The target, an ArsR family transcriptional regulator from Clostridium, possibly a single domain of it: MRVNYEILNILYHMEAWSKIVAATQKEIIAALAGEKVIFTEKTIYLHLRELIRLGYVKYGIMKLNAKTYYVSAKGLEWMKEMEKKDF

The starting design, a minibinder of 89 residues: QDILIVLDAPASSTASEINAALKEALKAAGLEKGSSLFIEALDNLIDLYIDFIPDGDDDNVLTREDKKGRTVEVKAEGGNISLLMKLPQ

Folding the sequences together gives this model.
Amino acid sequence: MRVNYEILNILYHMEAWSKIVAATQKEIIAALAGEKVIFTEKTIYLHLRELIRLGYVKYGIMKLNAKTYYVSAKGLEWMKEMEKKDF
Amino acid sequence: QDILIVLDAPASSTASEINAALKEALKAAGLEKGSSLFIEALDNLIDLYIDFIPDGDDDNVLTREDKKGRTVEVKAEGGNISLLMKLPQ
Repeated sequence: MRVNYEILNILYHMEAWSKIVAATQKEIIAALAGEKVIFTEKTIYLHLRELIRLGYVKYGIMKLNAKTYYVSAKGLEWMKEMEKKDF
Repeated sequence: QDILIVLDAPASSTASEINAALKEALKAAGLEKGSSLFIEALDNLIDLYIDFIPDGDDDNVLTREDKKGRTVEVKAEGGNISLLMKLPQ
């Protein structure tokens, strides 16, 4: 839950909302680190795969052979549901 | 029922500039920036833009209509790229 939420949240605030402005894993890790949220590369990789499978994240246009990721409307709706829960 | 999105941008625009211009067009159409509807519309419009991008900087027109009633016109003329799309609801 928290890893998936944090990835979606950082993509949302980066405005990675379409395939032409999608972010690489490296960019996601750097943006999370800027918010003092630290996960391993392996953790981010596995959760990005899960987020793709769930349709909460989509693949964007590749950057120099690196996959890129952006948040979908479905992923945003899930984020908003998580935010409504008392935390 | 239909949300009309109109974009008019220089043909020299980068993909990043087109993405920003589409965000402004969606706001002008009354969609809340960052809402689910906004993001879904942006994703669809970017898909259509990518499918249209011709080889090089040519005068091109793509006009199509599908069975879902979606009418799309994308053209490059006079140094501008124009896009008109009805979004189904």

The site centered on a loop of the target containing E15, W17, S18, K19, I20 and V21. Around it lay Y12, A73 and E77 in helices, and K58 and Y70 in strands. The binder met this surface with its first two helices and the loop between them. All structures were computed, and every change in binding was a prediction that no experiment checked.

Each round altered the working design, meaning the best one so far. Swapped residues always belong to the binder, and the partners they touch belong to the target.

Round 1 made the swaps S36L, I39F, E40W and D47W, all in helix 2. S36 had rested against target E77, I39 lay against Y12 and W17, E40 grazed A73, and D47 formed a salt bridge with K19. The predicted effect was strongly negative, and the variant could not be placed reliably on the target. Four larger side chains on one helix may have left too little room for it to settle.

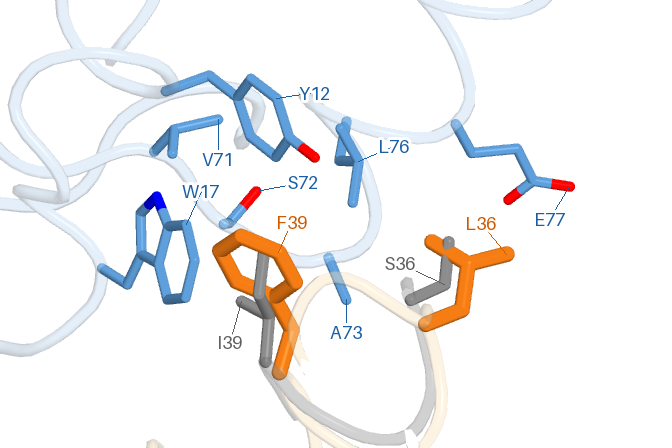
Binder swaps I39F and S36L near target Y12, W17 and E77, with old side chains gray, new ones orange and target residues blue. In every panel, a dashed line is a polar contact in that particular model; the text counts only contacts that most of the models share.

Round 2 combined S36N, E40D, I46M and D47S. Three of these positions were as just described, while I46 lay against target S18 and I20. The set was predicted to stabilize the complex and became the working design. N36 now hydrogen-bonded to the backbone of A73, D40 sat against A73, and M46 kept the contacts of the isoleucine. S47 gave up the salt bridge and only brushed K19 and Y70, while binder N19 lost touch with V21 and binder L42 with S18. A closer fit around A73 plausibly outweighed these losses, though no single swap could be credited.

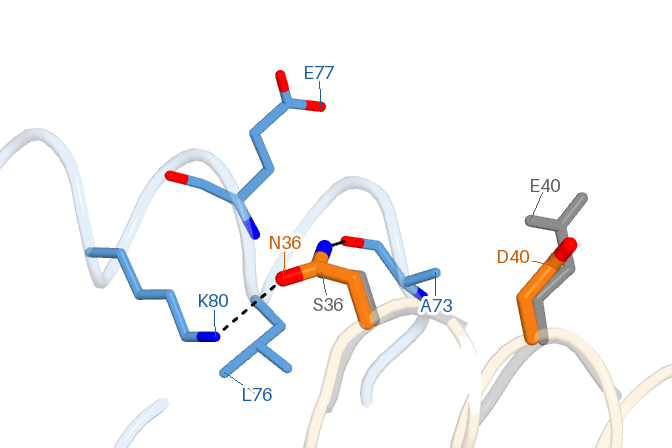
S36N and E40D beside target A73, L76, E77 and K80.

Round 3 brought K33I, M46R, S47A and I50V. K33 had paired with target E15 and leaned on W17, M46 covered S18 and I20, S47 skimmed K19 and Y70, and I50 touched K19. The result was a large predicted loss, with no dependable binding geometry. Removing a salt bridge and bringing a positive arginine close to target K19 could both have contributed.

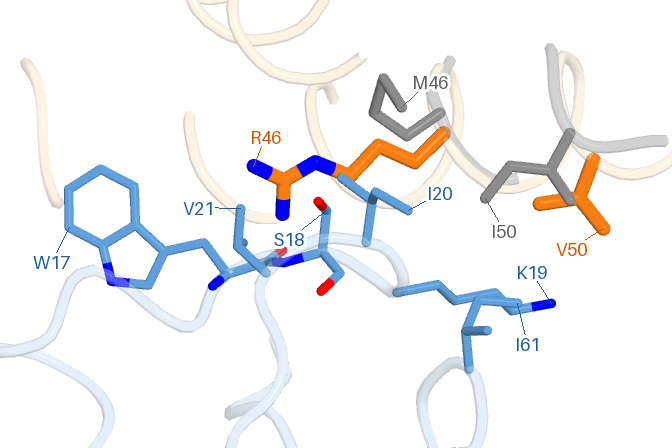
I50V and M46R overlaid on the earlier pose, near target S18, K19 and I20.

In round 4 the swaps were N19A, K23R, D40E and M46D. Binder N19 had hydrogen-bonded to target S18 and touched I20, K23 paired with E15, D40 met A73, and M46 covered S18 and I20. This variant was expected to be a much weaker binder.

Yet it made new contacts. R23 kept the salt bridge and reached the backbone of E15, while D46 hydrogen-bonded to S18 and the backbone of K19 and I20. Binder L42, S47 and I50 also gained contacts. However, A19 lost the bond to S18, and E40 only grazed A73. Stripping water from a charged aspartate beside nonpolar I20 may have cost more than the new bonds repaid.

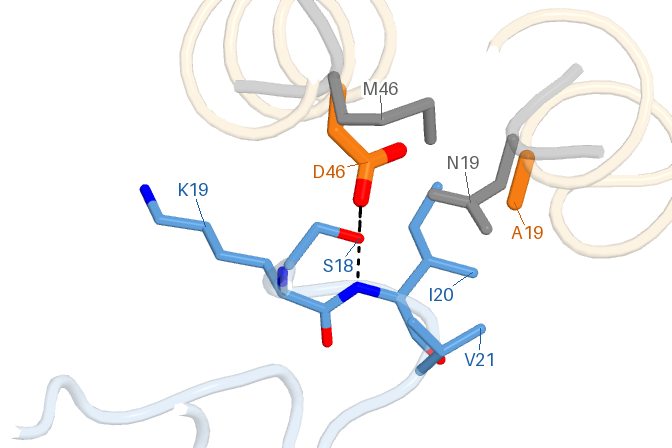
M46D and N19A along target S18, K19, I20 and V21.

Round 5 paired A15P with L45M. A15, in helix 1, had touched target I20, whereas L45 had no lasting partner. The predicted effect was positive, and both swaps were carried forward. P15 still met I20 and M45 still made no steady contact, so the contacts did not explain the gain. Proline may have stiffened the backbone where it faced I20.

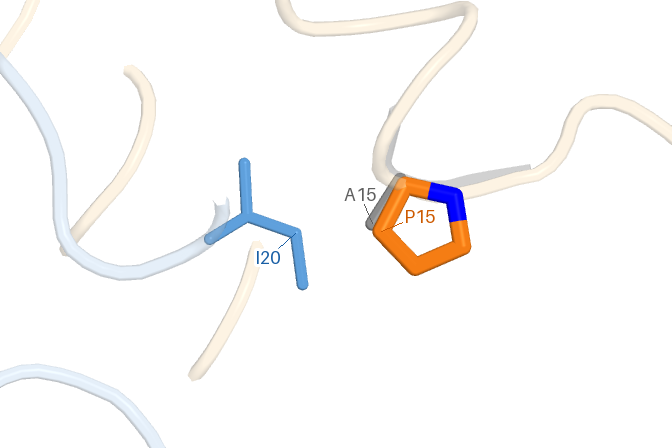
A15P next to target I20.

Round 6 turned to the binder's loop with G34Y and S35I. The backbone of G34 had hydrogen-bonded to target Y12, and S35 just reached L76. The pair was predicted to destabilize the complex severely, and no trustworthy pose emerged. Glycine allows backbone angles that other residues resist, and the approach to Y12 may have needed that freedom or its small size.

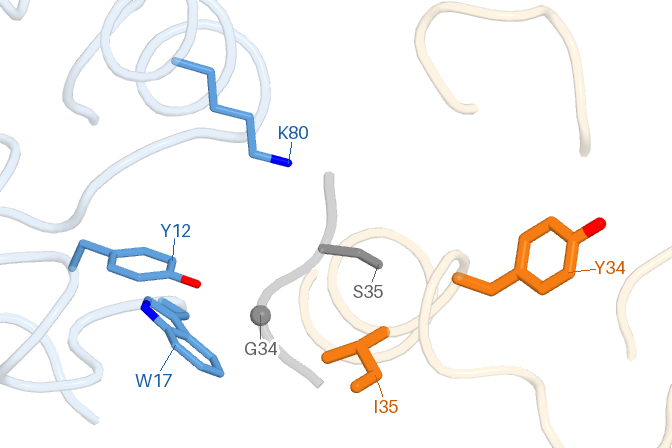
G34Y and S35I overlaid on the earlier pose, near target Y12, W17 and K80.

Round 7 tried N36Q, F38L, L42N and S47A. N36 had bonded to the backbone of target A73, F38 and L42 lay against W17, L42 again touched S18 in the current model, and S47 met K19. A large loss was predicted, and the binder's position became uncertain. A tryptophan ring favors nonpolar neighbors, so shrinking one and making another polar probably hurt. The longer glutamine may also have missed A73.

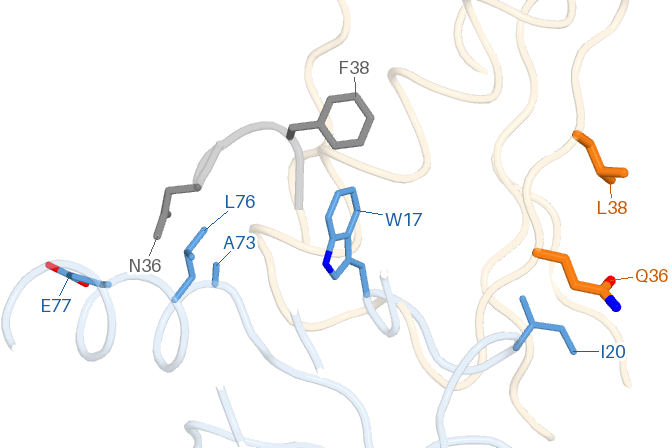
N36Q and F38L overlaid on the earlier pose, near target W17 and A73.

Round 8 consisted of F38H and L42E. Both old residues had pressed against target W17, with L42 also reaching S18. The variant was expected to bind far more weakly and had no well-defined placement. With only these two positions changed, the likely lesson was that W17 needed a hydrophobic covering that histidine and glutamate together could not supply.

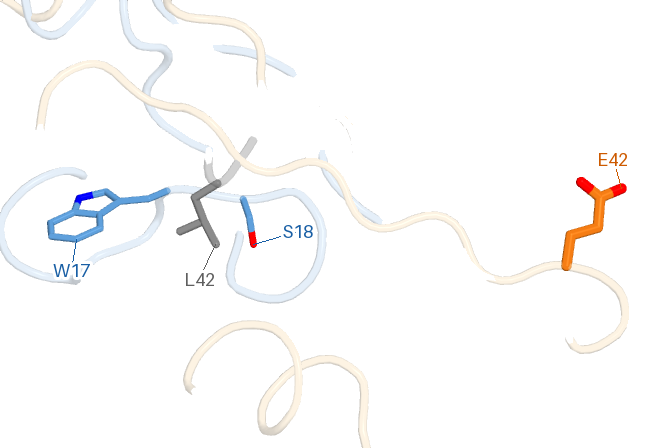
L42E overlaid on the earlier pose, beside target W17 and S18.

Round 9 introduced K23M and S47T. K23 had formed a salt bridge with target E15 and lain along W17, while S47 touched K19. Predicted binding was essentially unchanged, and the working design was kept. M23 lost the salt bridge but still met W17, and T47 still met K19. This suggested that the lysine's nonpolar stem was useful and its charge dispensable, perhaps because binder K33 also paired with E15.

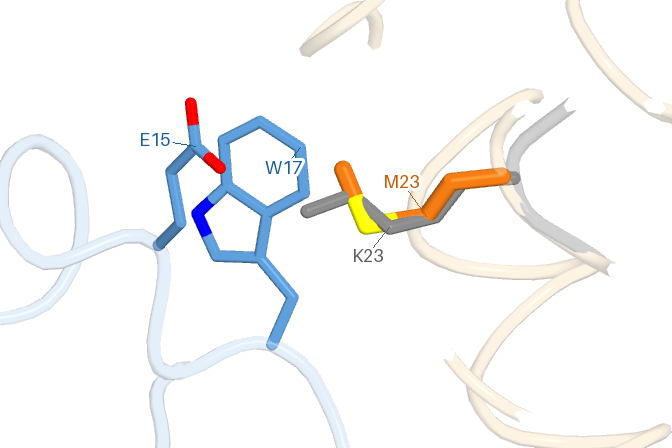
K23M beside target E15 and W17.

Round 10 joined N36D to L42Y. N36 had touched target A73 and bonded to its backbone, and L42 lay against W17 and S18. The predicted effect was markedly negative. D36 left A73 for contact with L76 and a salt bridge with K80, while Y42 kept its partners and added a hydrogen bond to S18. Meanwhile binder P15 lost I20, N19 lost its bond to S18, and K23 lost W17. The bulkier tyrosine may have nudged helix 1 away, and aspartate, unlike asparagine, has no side-chain donor to offer a backbone carbonyl.

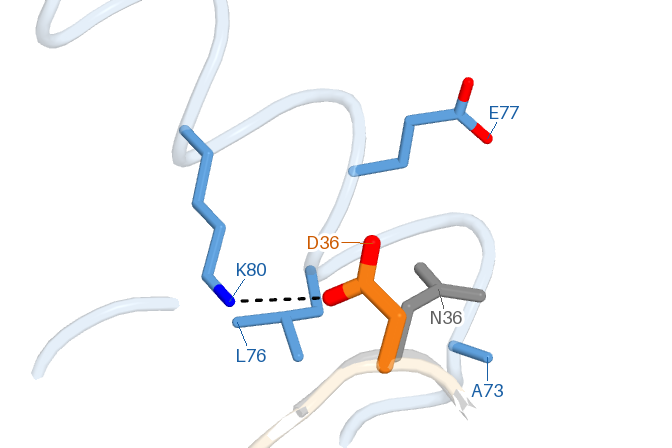
N36D among target A73, L76, E77 and K80.

Round 11 made the swaps N19L, L31I, N36S and M46D. N19 had bonded to target S18 and touched I20, L31 had no regular partner, N36 bonded to A73, and M46 covered S18 and I20. Together they were predicted to destabilize the complex greatly, leaving no credible pose. As in round 4, removal of the amide at 19 came with a charge at 46, so their costs could not be separated.

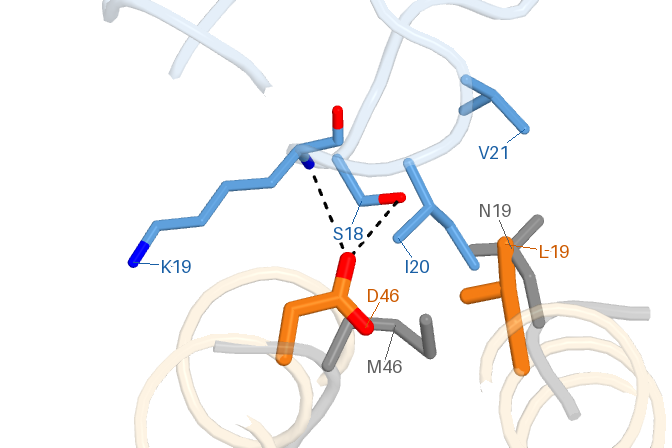
M46D and N19L along target S18, K19, I20 and V21.

Round 12 tested K23D and D40I. K23 had engaged target E15 and W17, and D40 sat against A73. The outcome was a steep predicted loss, without a reliable model of the complex. Methionine had been tolerated at 23, but aspartate would put a negative charge near E15 and offer W17 little nonpolar surface. The branched isoleucine may also have fitted poorly against A73.

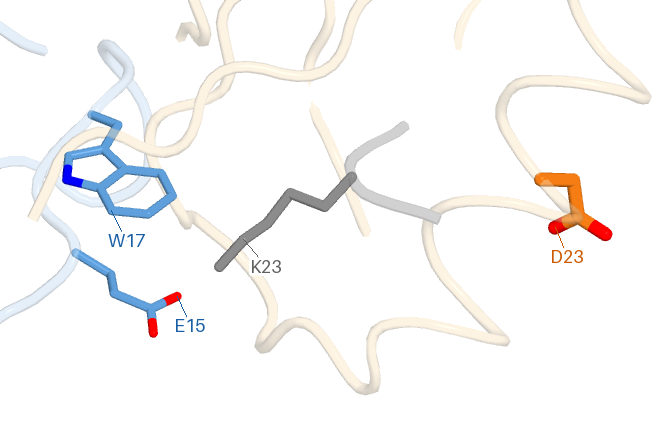
K23D overlaid on the earlier pose, near target E15 and W17.

Round 13 combined N36D, L42N, D43E and S47N. N36 had bonded to target A73, L42 met W17 and S18, and S47 touched K19. D43 formed a salt bridge with K58 and both touched and hydrogen-bonded to Y70. A much weaker binder was expected, and its placement was unresolved. Several contacts were disturbed at once, with the loss of leucine beside W17 one plausible cause.

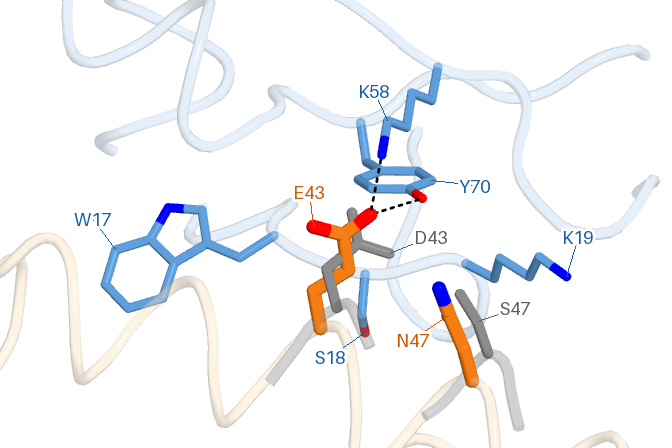
D43E and S47N near target K19, K58 and Y70.

In round 14, N19S accompanied D43R. N19 had engaged target S18 and I20, and D43 held K58 and Y70. The swaps were predicted to be strongly destabilizing, and no convincing arrangement was found. Arginine would face K58 with a like charge, probably turning attraction into repulsion, while serine may have been too short to replace the asparagine.

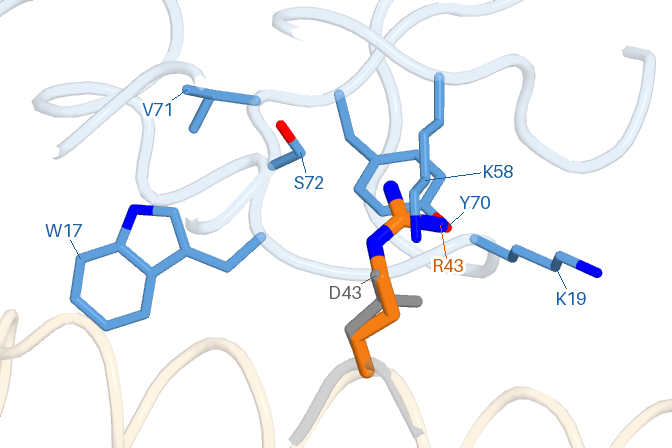
D43R overlaid on the earlier pose, near target K19, K58 and Y70.

Round 15 brought P15T, N19D, F38W and D43Y. P15 had touched target I20, N19 met S18 and I20, F38 lay against W17, and D43 held K58 and Y70. The predicted effect was heavily negative, and the pose was in doubt. Tyrosine could not keep the salt bridge, and two enlarged side chains may have crowded the interface.

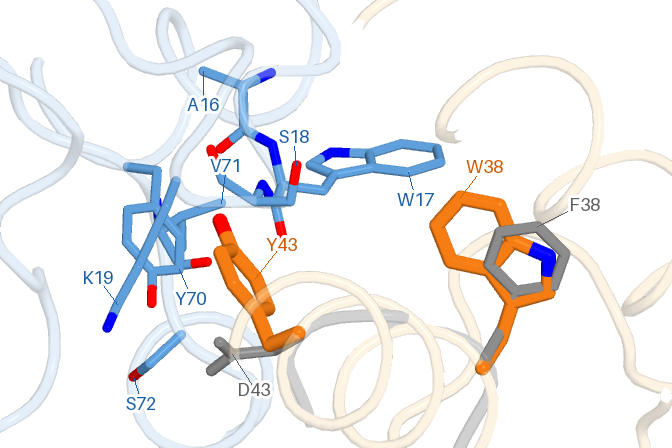
D43Y and F38W overlaid on the earlier pose, near target W17, K19 and Y70.

Round 16 paired N36I with D43E. The asparagine had bonded to the backbone of target A73, and the aspartate to K58 and Y70. A large predicted loss followed, again without a secure pose. Isoleucine cannot make a side-chain hydrogen bond, and glutamate, though still negative, may have been too long for the same geometry. Either could have been responsible.

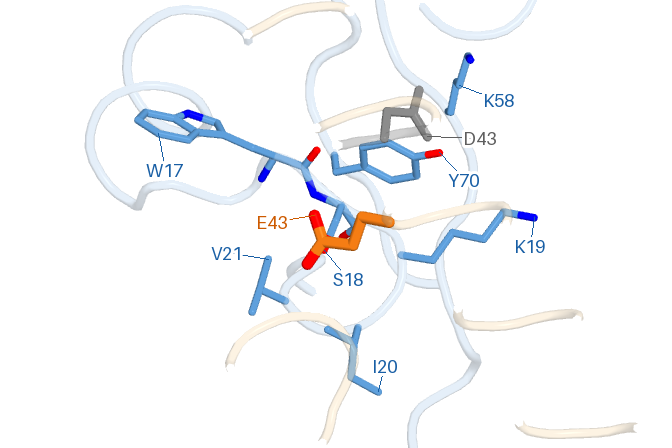
D43E overlaid on the earlier pose, near target K19, K58 and Y70.

Round 17 tried G34F, F38Y, D40E and M46L. G34 had bonded through its backbone to target Y12, F38 met W17, D40 met A73, and M46 covered S18 and I20. This variant was expected to be a far weaker binder and could not be positioned with confidence. Three swaps were chemically mild, which cast suspicion on the ring replacing glycine, consistent with round 6.

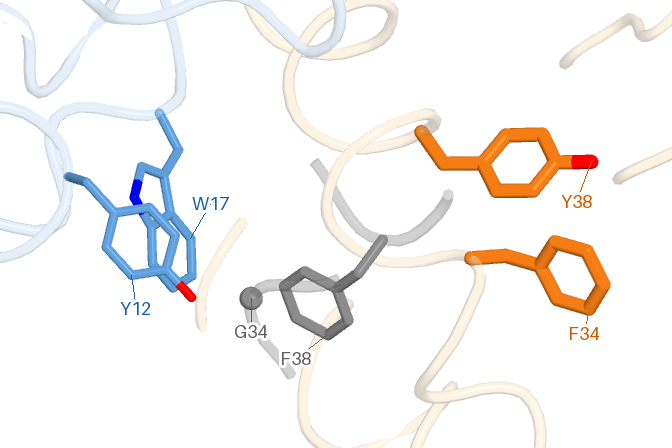
G34F and F38Y overlaid on the earlier pose, near target Y12 and W17.

Round 18 introduced S16K and P54E. S16 had only skimmed target I20, and P54, in helix 2, had no persistent partner. The pair gave a predicted gain and entered the working design. K16 still only skimmed I20, and E54 made slight contact with I61, too little to explain the result. Replacing a proline may have steadied helix 2, and lysine favors helices more than serine does.

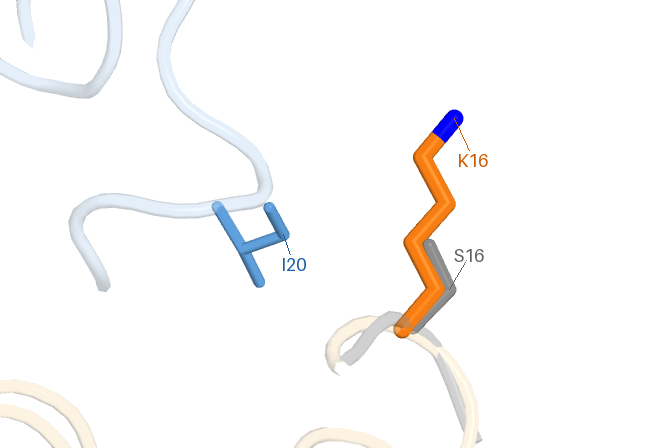
S16K next to target I20.

Round 19 made the swaps G34L and I39V. G34 had bonded to target Y12, and I39 nestled among Y12, W17 and A73. They were predicted to destabilize the complex sharply, and the binding mode was unclear. Once more a side chain at 34 may have obstructed the loop, while the smaller valine may have left a gap beside the two aromatic rings.

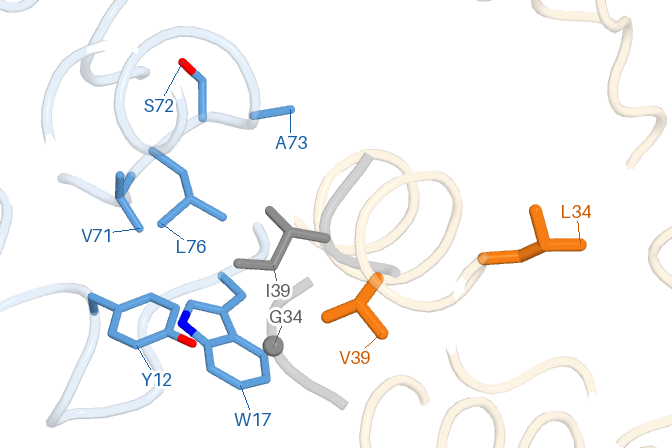
I39V and G34L overlaid on the earlier pose, near target Y12, W17 and A73.

The best design overall came from round 18 and carried A15P, S16K, S36N, E40D, L45M, I46M, D47S and P54E. It was expected to be a much stronger binder than the starting design, and its interface was modelled with confidence.

Its sequence: QDILIVLDAPASSTPKEINAALKEALKAAGLEKGSNLFIDALDNMMSLYIDFIEDGDDDNVLTREDKKGRTVEVKAEGGNISLLMKLPQ

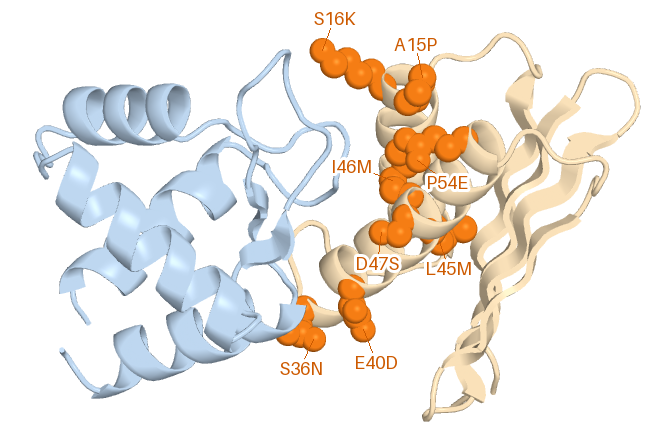
The final complex, with the target pale blue, the binder pale orange and side chains that differ from the start as orange spheres.

For this target, the predictions favored a snug hydrophobic covering for W17, supplied by binder F38, I39 and L42 and flanked by the stems of K23 and K33. They favored nonpolar residues against target I20, namely P15 and M46, and glycine at 34, whose backbone bonded to Y12. The preferred polar contacts came from short side chains: N19 to target S18, N36 to the backbone of A73, and D43 to K58 and Y70, with D40 fitting beside A73. Near target E15, lysine served at 33, and either lysine or methionine at 23. A small, uncharged residue sufficed at 47.

The predictions argued against bulk at 34, polar replacements at 38 and 42, charge at 46, an acid at 23, and replacing the aspartate at 43. Because swaps always came in groups, these preferences remained inferences. Added hydrogen bonds and salt bridges did not by themselves signal a predicted gain, and the designs that advanced all kept the covering of W17 intact.